# Nanobody mutants against bacterial TsaE

The target was the bacterial tRNA threonylcarbamoyladenosine biosynthesis protein TsaE.

Target sequence: MTPFPRQHILPDEAGTMRLGAALAKGARGGDVLCLYGDLGAGKSVLARAYIRALCGADTEVPSPTFTLMQYYEAPKFDIIHADLYRLETLEEIIEIGLEERFDDALTLIEWPQRLGALLPAARLDISLTIDNDGSRLVRLVPHGQSWEGRCEHQ

Starting nanobody, numbered sequentially along the chain: QVQLVESGGGLVQAGGSLRLSCAASGFTISVWRMEWYRQAPGKEREGVALSFPNGHGTRYADSVKGRFTISRDNAKNTVYLQMNSLKPEDTAVYYCNVVREKGRRKFRNYWGQGTQVTVSA

All structures and binding changes here were predicted by computation, not observed in experiments.

1. The N109D mutant was predicted to bind the target more weakly than the starting design, which served as the reference. The change put an acid in place of a neutral amide in the binder's CDR3 loop. Neither design could be placed reliably on the target, so no contact explained the loss.

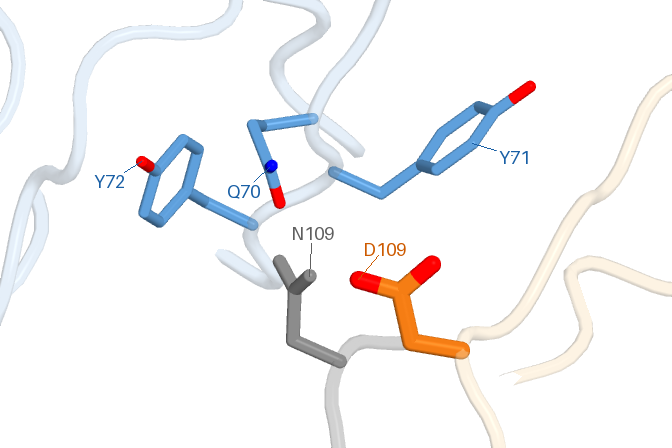
N109D near target Q70, Y71 and Y72, with the old side chain gray, the new one orange and target residues blue. Each close-up shows one of several predicted models, with close polar atoms joined by dashes; the text follows the consensus of the predictions, so the two can differ.

2. Under K102P and F107L, the predicted affinity moved downward. CDR3 traded a flexible, positive lysine for a rigid proline, and an aromatic ring for a smaller aliphatic group. The binding position stayed uncertain, and the two effects could not be separated.

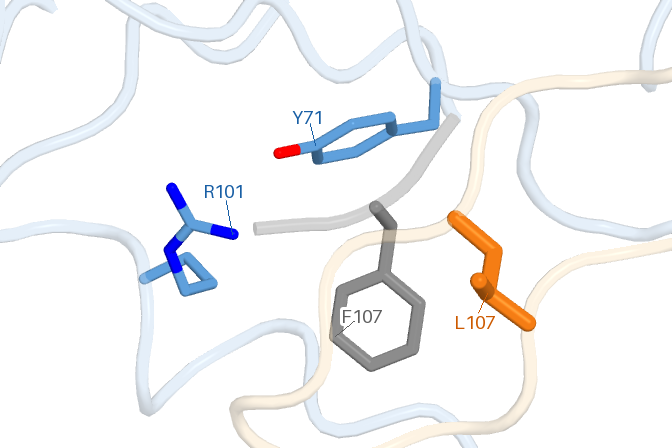
F107L near target Y71 and R101.

3. For the mutant with L50Y and N109F, the computed strength of binding shrank. Large rings entered both CDR2 and CDR3, but the added hydrophobic surface yielded no dependable complex from which to read a cause.

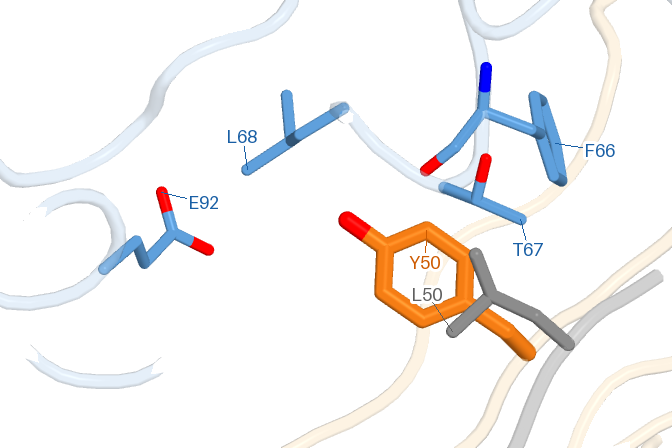
L50Y near target F66, T67, L68 and E92.

4. With R105H and K106Q, binding was expected to weaken. These changes largely removed two neighboring positive charges from CDR3. That might have mattered against acidic target residues, though the pose was still too uncertain to tell.

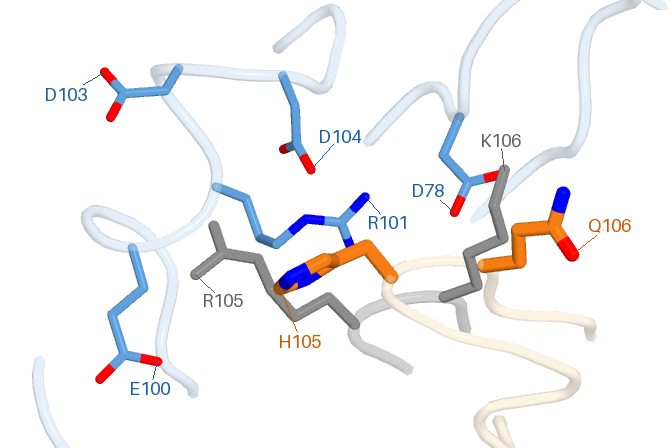
R105H and K106Q near target D78, E100, R101, D103 and D104.

5. Next came R100L, R105Y and F107I, and predicted binding deteriorated. CDR3 lost two arginines and became more hydrophobic, again without settling on the target. The starting design remained the reference.

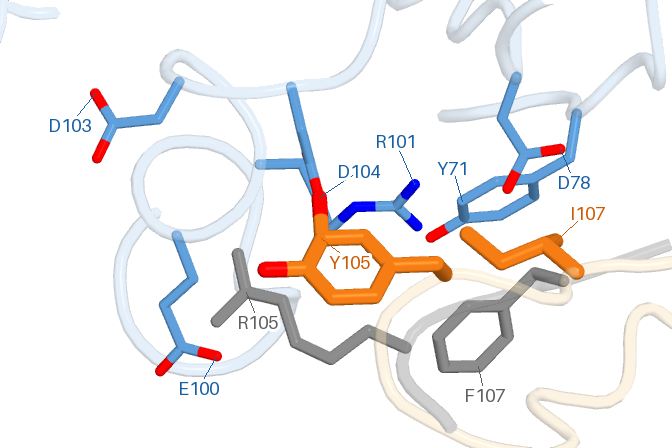
R105Y and F107I near target Y71, D78, E100, R101, D103 and D104.

6. The mutant with L50I, K106R and F107Y was predicted to bind more strongly, and it became the reference. A well-defined complex appeared. Binder I50 rested against target loop residues F66 and T67. Binder R106 formed a salt bridge with target D78, lay against F77 and hydrogen-bonded to the A74 backbone. Binder Y107 leaned on target Y71, while its backbone hydrogen-bonded to D78. Arginine's broad, flat guanidinium group plausibly suited this mix of partners better than lysine's amine, but no single change could be credited.

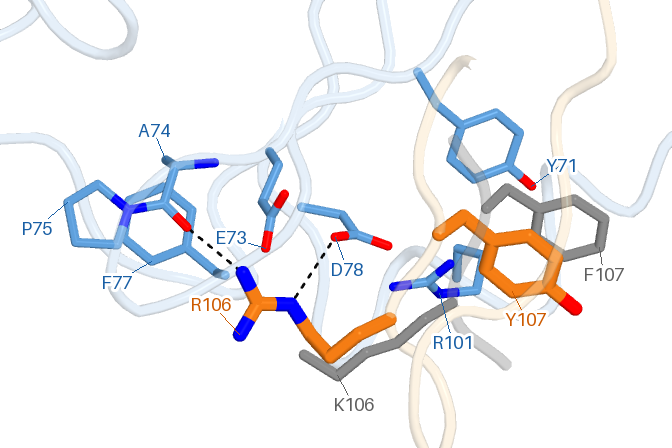
K106R and F107Y near target Y71, A74, F77 and D78.

7. Under R105N and R106K, the modelled affinity fell sharply, and the complex lost its definition. In the reference, binder R105 formed salt bridges with target loop residues D103 and D104. It also hydrogen-bonded to the backbone of target E100 and, through its own backbone, to target R101, despite their like charges. Asparagine lacked that reach and charge, while lysine at 106 kept the charge but not arginine's shape. Either could have hurt.

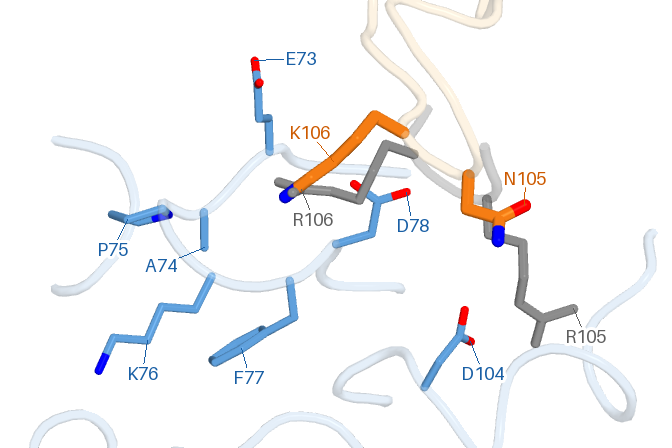
R105N and R106K near target A74, F77, D78 and D104.

8. For I50T with R106E, the predicted strength of binding shrank greatly, and no reliable pose remained. Threonine offered less nonpolar surface to target F66 and T67. Glutamate put a negative charge where arginine had paired with target D78, so repulsion was a likely contributor.

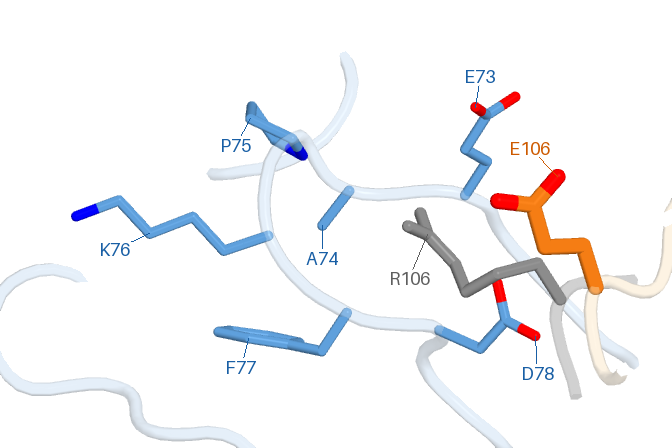
R106E near target A74, F77 and D78.

9. When V48L was applied, binding was expected to stay about the same. Valine and leucine at this framework position both merely grazed target F66, so the extra carbon apparently found little to do. The reference stood.

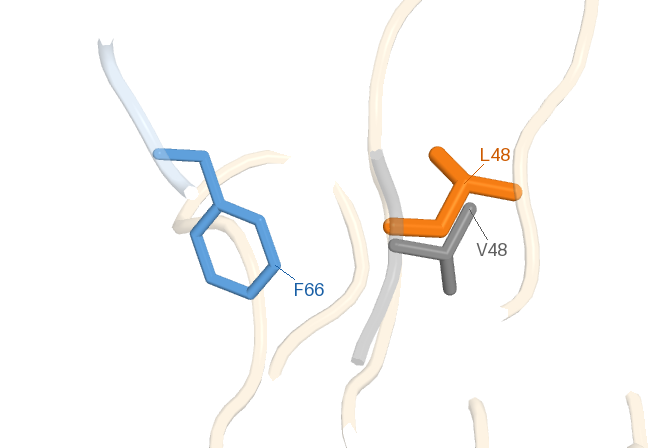
V48L beside target F66.

10. With R105E and N109V, predicted binding deteriorated, and the placement became uncertain. Charge reversal at binder position 105 would set an acid against target D103 and D104. Binder N109 had hydrogen-bonded to the backbone of target Y71, and valine's side chain could form no such bonds, though its share of the loss was unknown.

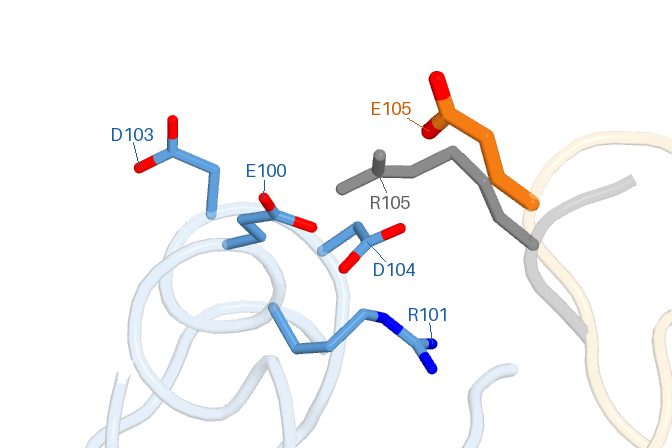
R105E near target E100, R101, D103 and D104.

11. The mutant with I50T and N109D was predicted to bind far more weakly, with no trustworthy pose. Both binder arginines at 105 and 106 were intact, so they evidently did not suffice. Poorer packing against target F66 and T67, or a new charge beside the Y71 backbone, could have been responsible.

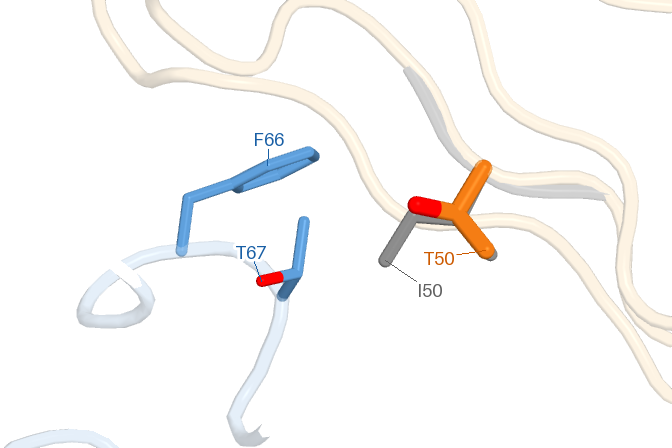
I50T, overlaid on the reference pose, beside target F66 and T67.

12. Under K102N and R106H, the computed affinity moved downward, and the pose was again unresolved. Binder K102 had lain against target E73 in a salt bridge that asparagine could not form. Histidine, shorter and mostly uncharged, probably could not reproduce R106's contacts with target A74, F77 and D78.

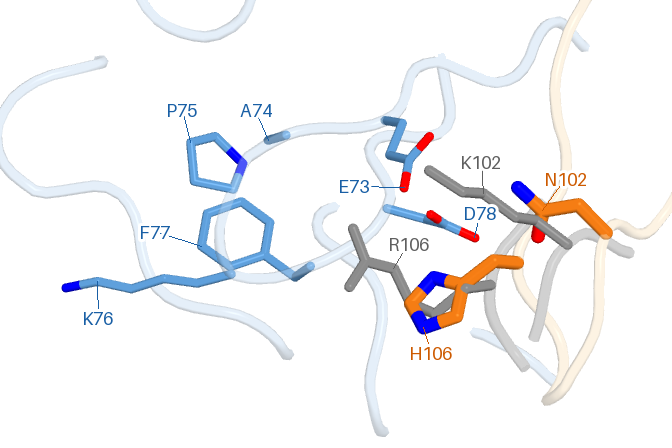
R106H and K102N near target E73, A74, F77 and D78.

13. For V99P with R105Y, the predicted strength of binding dropped steeply, leaving no clear complex. Binder V99 had nestled against target Y71, and proline may have distorted the base of CDR3. Tyrosine could not replace the salt bridges from binder R105 to target D103 and D104.

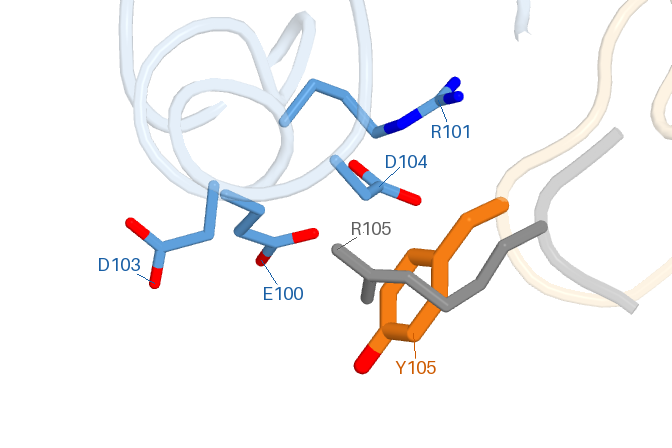
R105Y near target E100, R101, D103 and D104.

14. With N109T, binding was expected to strengthen, and this mutant became the reference. Like asparagine, threonine hydrogen-bonded to the backbone of target Y71, so the contacts did not explain the gain. Being both polar and β-branched, it may have favored an extended conformation alongside the target strand.

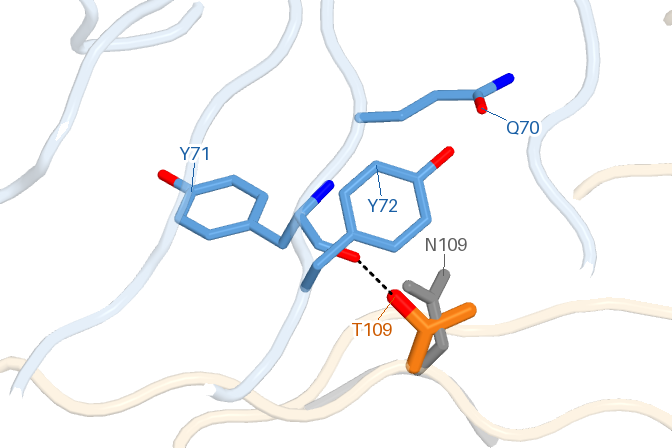
N109T beside target Q70, Y71 and Y72.

15. Next came V48L and F52E, and predicted binding improved, so both were carried forward. Binder L48 still only brushed target F66, and CDR2 position 52 made no lasting contact before or after. Elsewhere, binder R59 gained a hydrogen bond to the target F66 backbone, while binder D62 lost a salt bridge with target R86. Since V48L alone had been neutral, F52E or the combination probably helped indirectly.

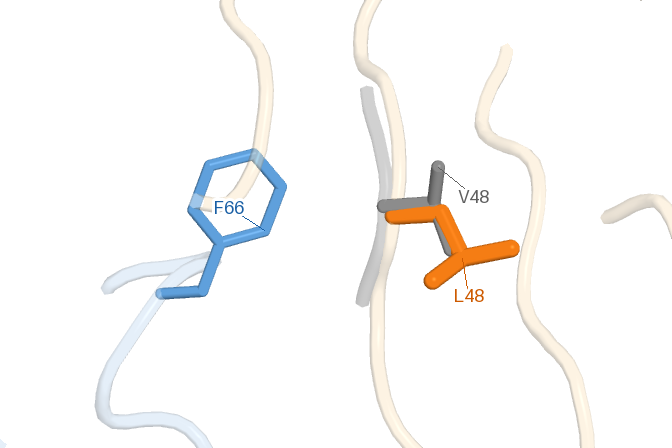
V48L beside target F66.

16. The mutant with I50V, R106F and Y107R was predicted to bind far more weakly and could not be positioned with confidence. Valine offered less bulk to target F66 and T67, phenylalanine could not pair with target D78, and arginine displaced the ring that had met target Y71. Moving the positive charge one place along evidently did not compensate.

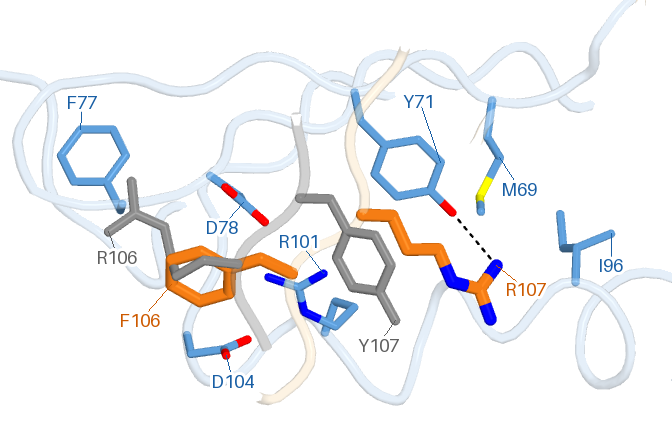
R106F and Y107R near target Y71, F77, D78 and R101.

17. Under L48F and K102T, the predicted affinity moved upward, and both changes were kept. Binder F48 still touched target F66 only lightly. Binder T102 hydrogen-bonded to target E73, replacing lysine's salt bridge and packing, and binder R59 stopped packing against target F66. These contacts did not account for the gain, but they suggested that position 102 need not be charged.

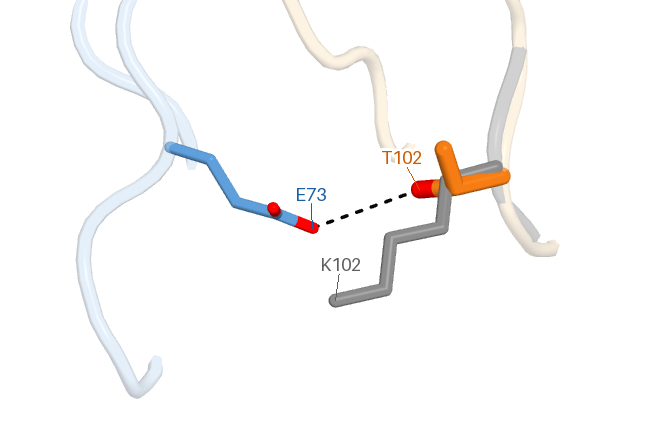
K102T beside target E73.

This last mutant was the best overall, with a confidently modelled interface and far stronger predicted binding than the start. It carried V48F, L50I, F52E, K102T, K106R, F107Y and N109T.

Final sequence: QVQLVESGGGLVQAGGSLRLSCAASGFTISVWRMEWYRQAPGKEREGFAISEPNGHGTRYADSVKGRFTISRDNAKNTVYLQMNSLKPEDTAVYYCNVVRETGRRRYRTYWGQGTQVTVSA

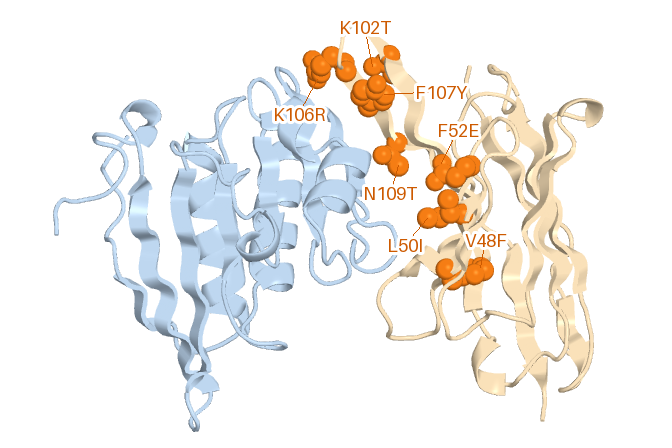
The final complex, with the target pale blue, the binder pale orange and side chains that differ from the start as orange spheres.

Against this target, the predictions favored a CDR3 that met acidic residues with arginines: binder R105 at target D103 and D104, R106 at D78, and R108 at E73, where the small, polar T102 also bonded. Around target Y71 they favored nonpolar packing from binder V99, an aromatic ring at 107, and threonine at 109 for the backbone hydrogen bond.

At the target's F66 and T67 loop, they favored isoleucine at binder position 50, supported by R59 and A61. The unvaried framework also took part: binder Y37 met target P62, T67 and Q70, W111 lay against E60 and P62, and E44 and R45 formed salt bridges with target R48 and E60, respectively. Binder position 48 tolerated larger hydrophobic residues, and 52 accepted glutamate.

The predictions disfavored giving up arginine at binder 105 or 106, especially for an acid, as well as smaller residues at 50, aspartate at 109 and prolines in CDR3. Most of these changes were tried only in combination, so their individual costs remained inferences.